Student: This site looks awkward. Greasy side chains on neighbouring strands sit right beside acids and an arginine, so a binder has to cover oil and satisfy charge at the same time. The target is a toxin from Bdellovibrio, perhaps only one domain of it, and the binder is a nanobody.
Target sequence: MKRINADKNRKIQRERGHSIEEVVTEGVLLDVRANPKYPKQFVEIYFFKDYVWAVVTAEDPERYITMYKSRKLKKEYGL
Starting nanobody: QVKLQQSGGGLVQPGGSLRLSCAASESVSNILLRGWYRQAPGNQRELVATITSLGFINYADSVKGRFTISRDNAKNTVYLQMNNLEPGDTAVYYCNLYARETVRSGASYWGQGTQVTVSS

Folding the sequences together gives this model.
């Protein structure tokens, strides 16, 4: 499992009701997109609990950066 | 270990064309994203083009209409057709593959880079 900052992880859990670990282990991975702003970051796109989640990941070191729900992505993937 | 082998760069005059290729040295399962990036001297690496496993394509604004990304899934290969090249396209071009190695992790593979030089 990629690392995540502990304070960020607690904030995500508190504000979004789910952890990144939950989404990446229990969700269905739909797609992966590049992050145009940061070439070593990628966006893993999951379906989980009736929402589409964008999970931002990075390399060097391998880590999760953040996670958010996206109605725009949900629409793009026909869900 | 998977290695990406790039080819097709070189020196070309303005207005010319080049085709870049990038192939995995062995089978890579579950490739989810294929991309081309570039880096000119003194600049940061920037995204040029991507294609996802579901077929979503994205281009940098500076290359739209001139560059075309494509893929050959049977050969684990990604291509970049570059037309109407300009001096500002001069850079080292890198390919990138993002694959899902396990349910919980992905792995990113980068090619070695190929020089593209657009000069009269």
């Amino acid at each position: 499992m990629k690392r995540i900052n502990a304070d960020k992880n607690r904030k995500i859990q508190r504000e979004r009701g789910h952890s990144i670990e939950e989404v990446v282990t229990e969700g269905v991975l739909l797609d992966v997109r590049a992050n145009p702003k940061y070439p070593k970051q990628f966006v893993e796109i999951y379906f989980f609990k009736d929402y589409v989640w964008a999970v931002v990941t990075a390399e060097d070191p391998e880590r999760y950066i953040t996670m958010y729900k996206s109605r725009k992505l949900k629409k793009e993937y026909g869900l | 270990q998977v290695k990406l082998q790039q080819s097709g760069g070189g020196l070309v005059q303005p207005g010319g064309s080049l085709r870049l290729s990038c192939a995995a040295s062995e089978s890579v399962s579950n490739i989810l994203l294929r991309g081309w990036y570039r880096q000119a001297p003194g600049n940061q690496r920037e995204l040029v083009a991507t294609i996802t496993s579901l077929g979503f394509i994205n281009y940098a604004d500076s290359v739209k209409g001139r560059f075309t990304i494509s893929r050959d899934n049977a050969k684990n290969t990604v291509y970049l057709q570059m037309n109407n090249l300009e001096p500002g396209d001069t850079a080292v071009y890198y390919c990138n593959l993002y694959a899902r190695e396990t349910v919980r992790s992905g792995a990113s593979y980068w090619g070695q880079g190929t020089q593209v030089t657009v000069s009269s």

Tutor: Two notes first. Numbers run sequentially along each chain, so they are not antibody-scheme numbers. And all we discuss here, structures and binding results alike, is computed; nothing has been measured.

At the start, the nanobody's Leu32 and Leu33 in CDR1 cover the target's Val32, and Leu33 also reaches target Arg33, Ala34 and Phe42. CDR2 meets target Asp31 and Tyr77. In CDR3, Tyr98 and Arg100 both engage target Glu44. That is our first parent.

Student: Take a triple mutant: Leu32 to Val in CDR1, Asn58 to Asp in CDR2 and Ser108 to Lys in CDR3. What happens?

Tutor: It is predicted to diminish binding, so the parent stays. Ser108 touches target Phe42 and hydrogen-bonds to target Glu59; Lys108 keeps only the Phe42 contact. Binder Val32 still covers the target's own Val32, and residue 58 merely grazes target Pro36 either way. The lost Glu59 bond may matter, but three replacements came together, so none can be blamed alone.

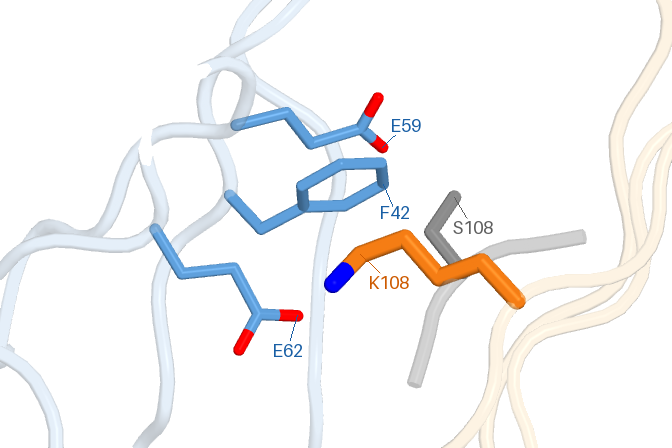
Close-up of Ser108 to Lys near target Phe42, Glu59 and Glu62, with the old side chain gray, the new one orange and the target's residues blue. The close-ups each come from a single predicted structure, whose polar contacts are dashed; the text goes by what most predictions agree on, which may be fewer bonds.

Student: Now three replacements in CDR3: Asn96 to Trp, Arg100 to Asp and Ser105 to Thr.

Tutor: This mutant is predicted to destabilize the complex severely, and the parent is kept. The model no longer places the nanobody with any confidence, so there are no new contacts to read. In the parent, Arg100 forms a salt bridge with target Glu44, bonds to target Tyr46 and lies on target Leu29. Asp100 would set an acid near Glu44, and that repulsion probably hurts, though the other two replacements could share the blame.

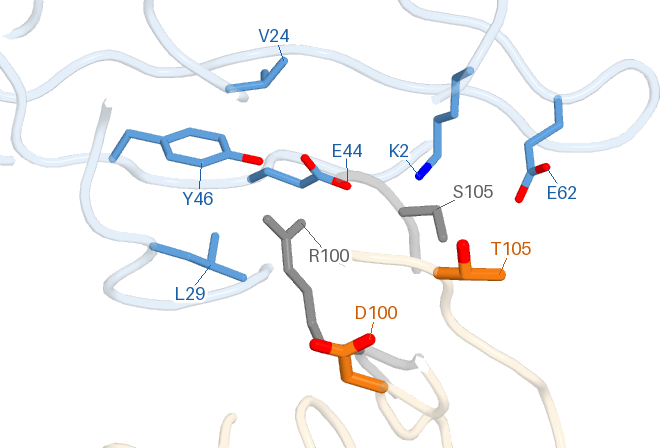
Close-up of Arg100 to Asp and Ser105 to Thr, with target Lys2, Val24, Leu29, Glu44, Tyr46 and Glu62.

Student: What about Leu32 to Thr together with Tyr98 to Trp, a bigger aromatic in CDR3?

Tutor: The pair is predicted to destabilize the complex, so the parent is unchanged. Trp98 does touch more: target Leu29 and Glu44 as well as Val32 and Phe42. But Tyr98's hydrogen bond to Glu44 is gone, and so is the one from binder Ser53 to target Asp31. Added aromatic surface perhaps doesn't repay lost polar bonds here. Thr32, meanwhile, keeps target Val32 and adds Asp31.

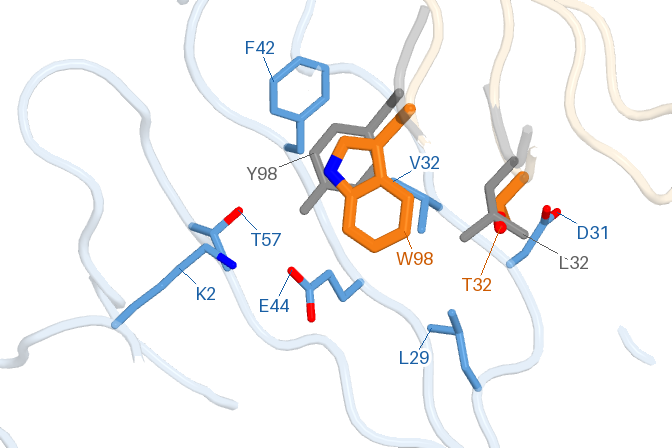
Close-up of Tyr98 to Trp and Leu32 to Thr, with target residues including Leu29, Asp31, Val32, Phe42 and Glu44.

Student: Then a gentler pair: Leu33 to Val in CDR1 and Thr52 to Asn in CDR2.

Tutor: Gentle on paper, yet predicted to diminish binding drastically. The parent stands. The model loses its confident placement, so only the old contacts can guide us: Leu33 spans target Val32, Arg33, Ala34 and Phe42, while Thr52 hydrogen-bonds to target Asp31. Val is shorter than Leu and may fill that greasy patch less well, but the pair doesn't separate the two effects.

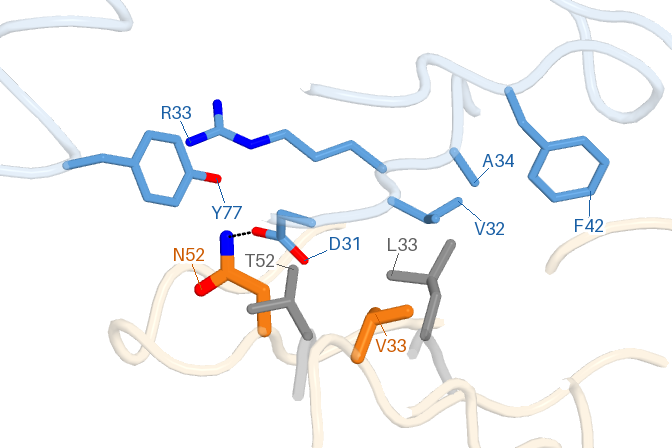
Close-up of Leu33 to Val and Thr52 to Asn, with target residues including Asp31, Val32, Arg33, Ala34 and Phe42.

Student: A single replacement next, Gly106 to Thr in CDR3. Gly106 only grazes target Lys2 and Glu62, doesn't it?

Tutor: It does, and Thr106 is predicted to boost binding. This mutant becomes the parent. Thr106 hydrogen-bonds to target Lys2 through both backbone and side chain, and its side chain also bonds to target Glu44. Nearby, Tyr98 gains contact with Glu44 and a hydrogen bond to target Thr57. A small polar side chain between a lysine and a glutamate plausibly serves both, and here the replacement stands alone, so the credit is its own.

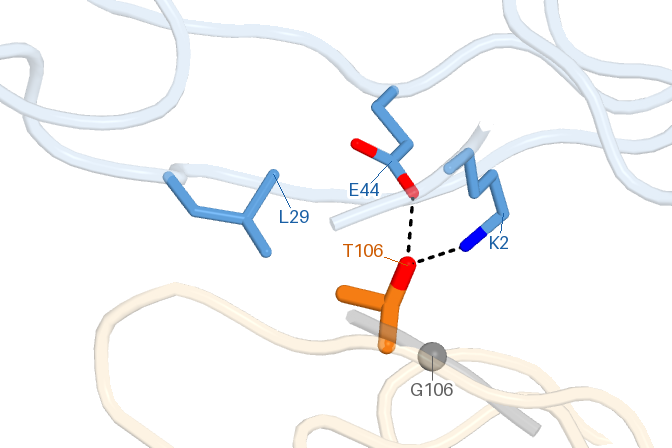
Close-up of Gly106 to Thr beside target Lys2, Leu29 and Glu44.

Student: On that parent, Val103 to Arg, also in CDR3?

Tutor: Binding is predicted to stay about the same, and the parent is retained. Val103 has no lasting contact with the target, and Arg103 does little more than brush target Val24. With so little touching before or after, a neutral result is unsurprising.

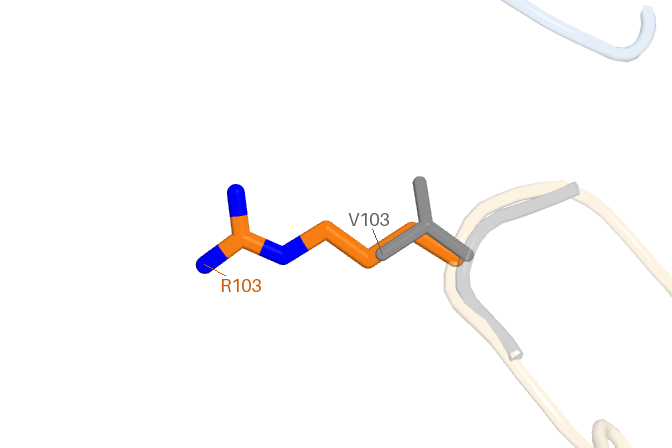
Close-up of Val103 to Arg, with no target residue close enough to be drawn.

Student: Now three at once: Thr52 to Ser and Ser53 to Arg in CDR2, plus Arg104 to Thr in CDR3.

Tutor: Together they are predicted to stabilize the complex, and all three carry forward in the new parent. Ser52 keeps the hydrogen bond to target Asp31. Arg53 also bonds to Asp31, but through its backbone, not its charged side chain, and the backbone of neighbouring Leu54 does the same. Thr104 touches target Met1 as well as Thr25, while Leu47 lets go of target Ala34. The extra bonds to Asp31 may explain the gain, but no single replacement can claim it.

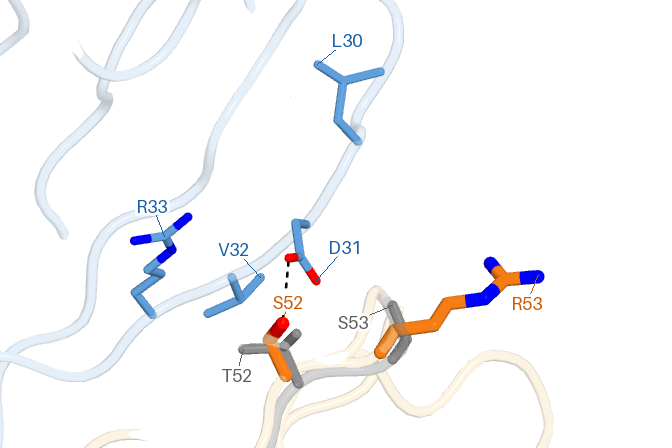
Close-up of Thr52 to Ser and Ser53 to Arg, with target Leu30, Asp31, Val32 and Arg33.

Student: With Asp31 so close, would Asn58 to Arg in CDR2 help?

Tutor: It is predicted to diminish binding, so the parent keeps Asn58. Arg58 does win a salt bridge with target Asp31 and a hydrogen bond to target Tyr77. But it also sits close to target Arg33, like charge near like, and the backbone bonds from Arg53 and Leu54 to Asp31 disappear. The new salt bridge probably costs more than it returns.

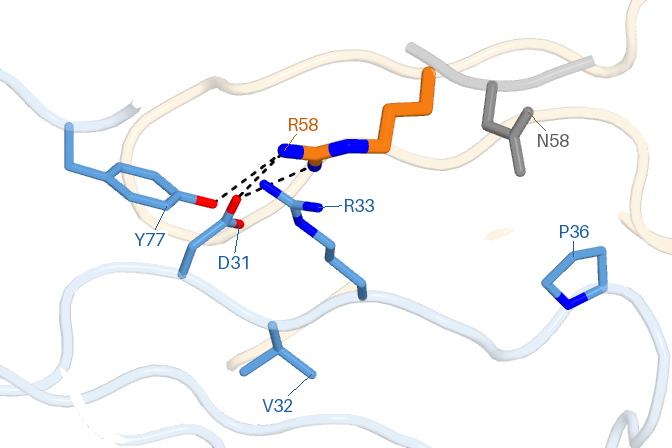
Close-up of Asn58 to Arg, with target Asp31, Val32, Arg33, Pro36 and Tyr77.

Student: Does Val103 to Arg fare differently on this parent?

Tutor: No, binding is again predicted to be essentially unaltered, and Val103 remains. Arg103's side chain now hydrogen-bonds to the backbone of target Thr25, where Val103 only grazed Val24. One such bond, perhaps at an exposed edge, seems to add little.

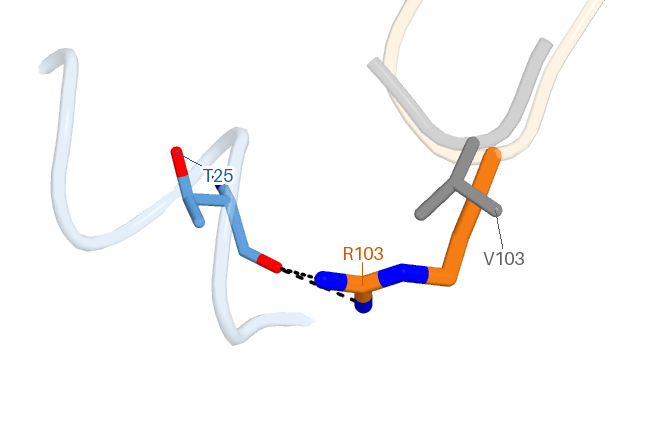
Close-up of Val103 to Arg beside target Thr25.

Student: Let me make the core more polar: Leu33 to Arg, Phe56 to Tyr in CDR2 and Tyr98 to Asn.

Tutor: That mutant is predicted to destabilize the complex heavily, and the parent survives. No trustworthy placement remains. Leu33 had been lying against target Val32, Arg33, Ala34 and Phe42, so Arg33 on the binder would bring charge to a greasy patch and to the target's own Arg33. That is a likely problem, but the triple can't isolate it.

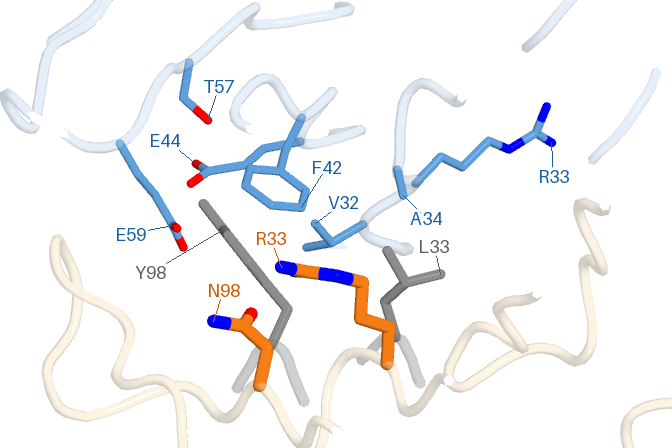
Close-up of Leu33 to Arg and Tyr98 to Asn, with target residues including Val32, Arg33, Ala34, Phe42 and Glu44.

Student: So keep position 33 greasy but larger: Leu33 to Trp, alone?

Tutor: Also predicted to diminish binding by a wide margin; Leu33 stays in the parent. Again the model finds no placement it trusts. Since this is the only replacement, the penalty belongs to it. Trp is much bulkier than Leu, and the space over Val32, Ala34 and Phe42 may simply be too small.

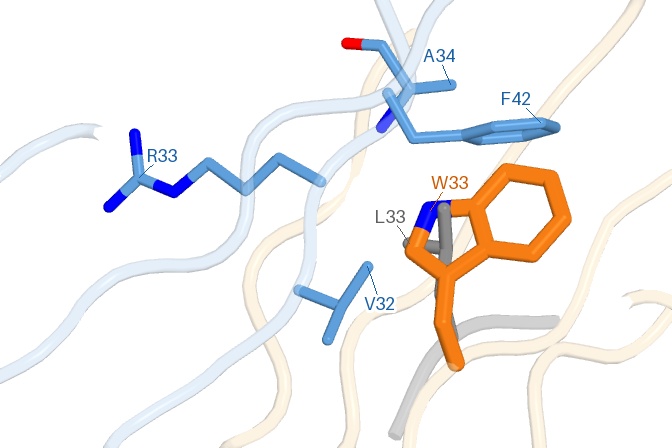
Close-up of Leu33 to Trp, with target Val32, Arg33, Ala34 and Phe42.

Student: And Phe56 to Leu with Tyr98 to Trp?

Tutor: A large predicted loss of binding, with the parent unchanged and the placement uncertain once more. Phe56 lies against target Arg33, Glu76 and Tyr77; Tyr98 bonds to target Glu44 and Thr57. Leu56 gives up an aromatic ring and Trp98 gives up a hydroxyl, and either might be at fault.

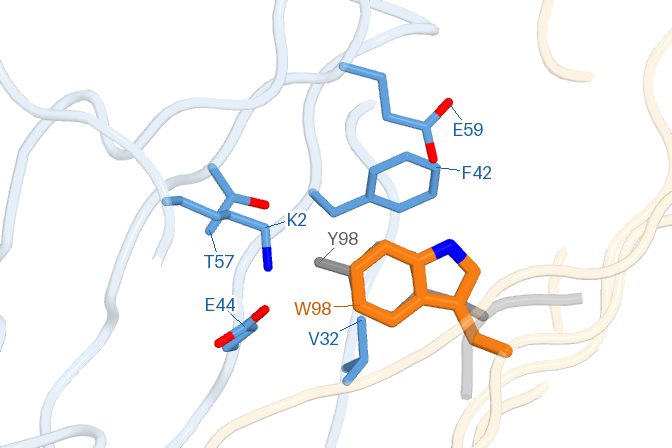
Close-up of Tyr98 to Trp, with target residues including Val32, Phe42, Glu44 and Thr57.

Student: Asn58 to Glu, then, paired with Ala107 to Gly in CDR3?

Tutor: This pair is predicted to boost binding, and both replacements enter the parent. The contacts at the two positions hardly say why: Glu58 still just grazes target Pro36, and Gly107 lightly meets target Lys2 and Glu62. The changes show up elsewhere, as Leu32 reaches target Asp31, Leu47 regains Ala34 and Val103 settles against Thr25. The credit stays shared.

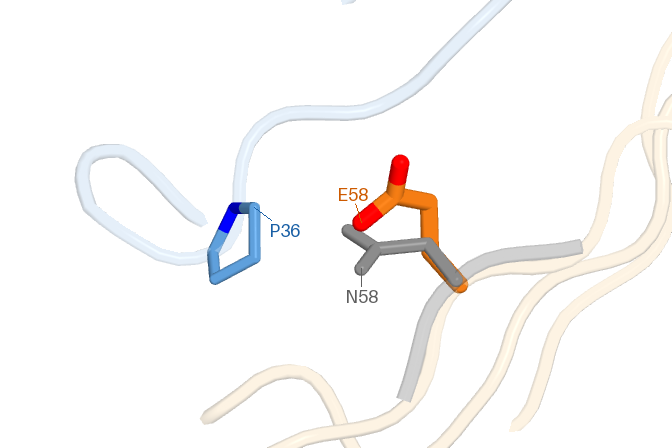
Close-up of Asn58 to Glu beside target Pro36.

Student: Could Leu32 to Phe with Thr50 to Pro, in CDR2, cover more surface?

Tutor: It covers more locally, yet is predicted to destabilize the complex, so neither is kept. Phe32 adds target Leu30 to Leu29, Asp31 and Val32, and Pro50 lies on target Ala34 and Pro36. Meanwhile Leu33 loses Ala34, Tyr37 loses Pro39 and Phe56 loses Glu76. The bulkier residues may disturb their neighbours.

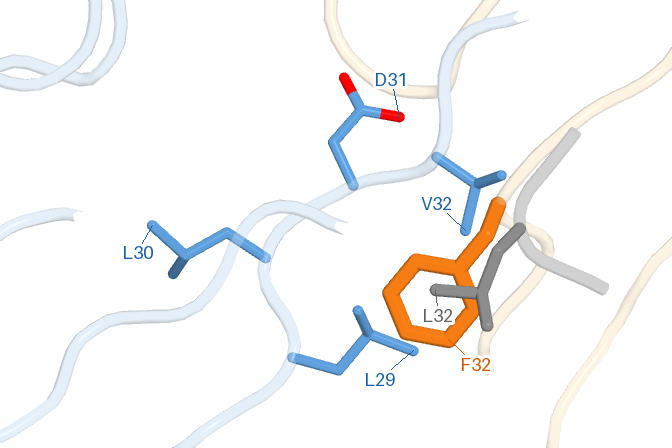
Close-up of Leu32 to Phe, with target Leu29, Leu30, Asp31 and Val32.

Student: Next, Leu32 to Tyr, Leu54 to Asn in CDR2 and Thr106 to Phe.

Tutor: Predicted to diminish binding; the parent holds. Tyr32 keeps Leu32's contacts, and Asn54 even adds a side-chain bond to the backbone of target Leu30. Phe106, however, trades its hydrogen bonds to target Lys2 and Glu44 for contact with Leu29 and Val32, and Phe56 lets go of Glu76 and Tyr77. Losing the polar bonds at 106 is a reasonable suspect, not a proven one.

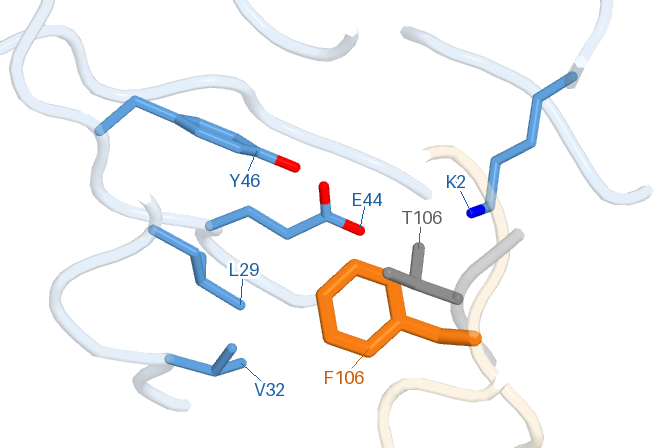
Close-up of Thr106 to Phe, with target Lys2, Leu29, Val32, Glu44 and Tyr46.

Student: And trimming side chains: Leu32 to Gly, Arg53 to Val and Tyr98 to Ser?

Tutor: The complex is predicted to be destabilized greatly, and the parent remains. Gly32 makes no lasting contact, Ser98 only skims target Phe42, and Val53 keeps its backbone bond to Asp31 but loses the side-chain bond to the backbone of Leu30. So much lost surface and bonding fits the result, without ranking the three.

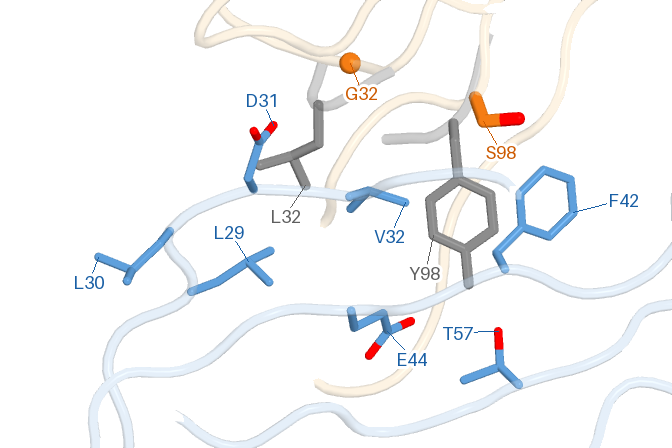
Close-up of Tyr98 to Ser and Leu32 to Gly, with target residues including Leu29, Asp31, Val32, Phe42 and Glu44.

Student: Val103 now touches Thr25. Does replacing it with Arg matter at last?

Tutor: Still no appreciable predicted change, so Val103 is kept. Arg103 swaps contact with target Thr25 for a side-chain hydrogen bond to that residue's backbone, and the two seem to balance.

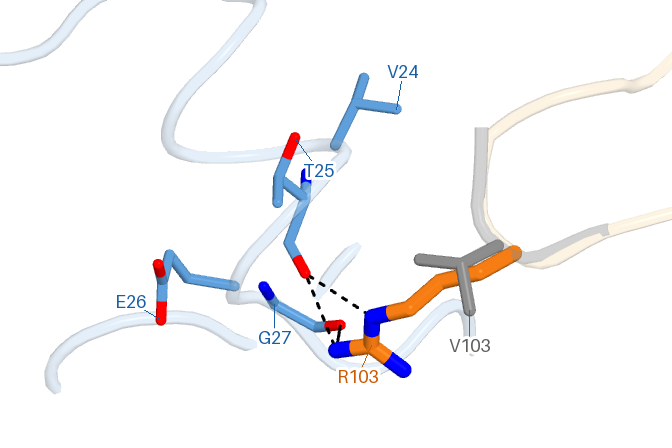
Close-up of Val103 to Arg, with target Val24, Thr25, Glu26 and Gly27.

Student: Which design ends up best?

Tutor: The parent that took in Glu58 and Gly107. It also carries Ser52, Arg53, Thr104 and Thr106, and is predicted to bind far better than the starting nanobody.
Best design: QVKLQQSGGGLVQPGGSLRLSCAASESVSNILLRGWYRQAPGNQRELVATISRLGFIEYADSVKGRFTISRDNAKNTVYLQMNNLEPGDTAVYYCNLYARETVTSTGSYWGQGTQVTVSS

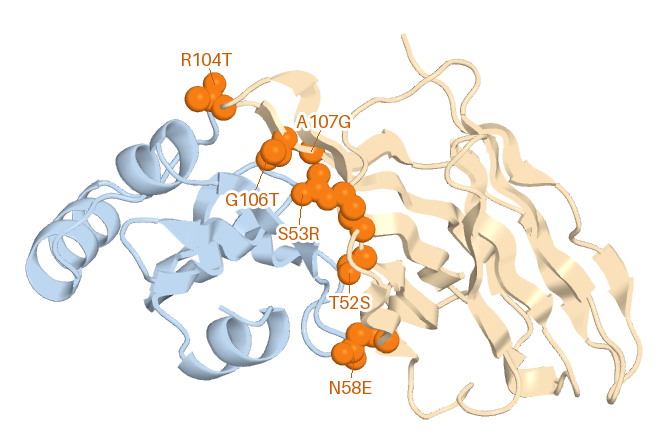
The whole complex, target pale blue and binder pale orange, with the side chains that differ from the start as orange spheres.

Student: So what does this target want from a binder?

Tutor: The predictions favor a snug greasy centre ringed by well-placed polar bonds. At 33, keep Leu: Trp alone fails badly, and Val and Arg fail in company. Leu also looks best at 32, where Val, Thr, Phe, Tyr and Gly all sit in losing mutants, though never alone. Position 98 favors Tyr, which offers both a ring and a hydrogen bond; Trp, Asn and Ser all lose, again in combinations. Phe56 deserves the same cautious respect.

For the charged rim, a small polar Thr at 106 is the clearest gain, meeting Lys2 and Glu44. Ser52 and the backbones of Arg53 and Leu54 hold Asp31. Avoid Arg at 58, near the target's Arg33; Glu there belongs to a winning pair, but Asp to a losing trio, so an acid is only a tentative choice. An acid at 100, facing Glu44, also looks unwise. Position 103 hardly cares whether it is Val or Arg.

The broader lesson is that a new contact is worth having only if it leaves the good ones in place.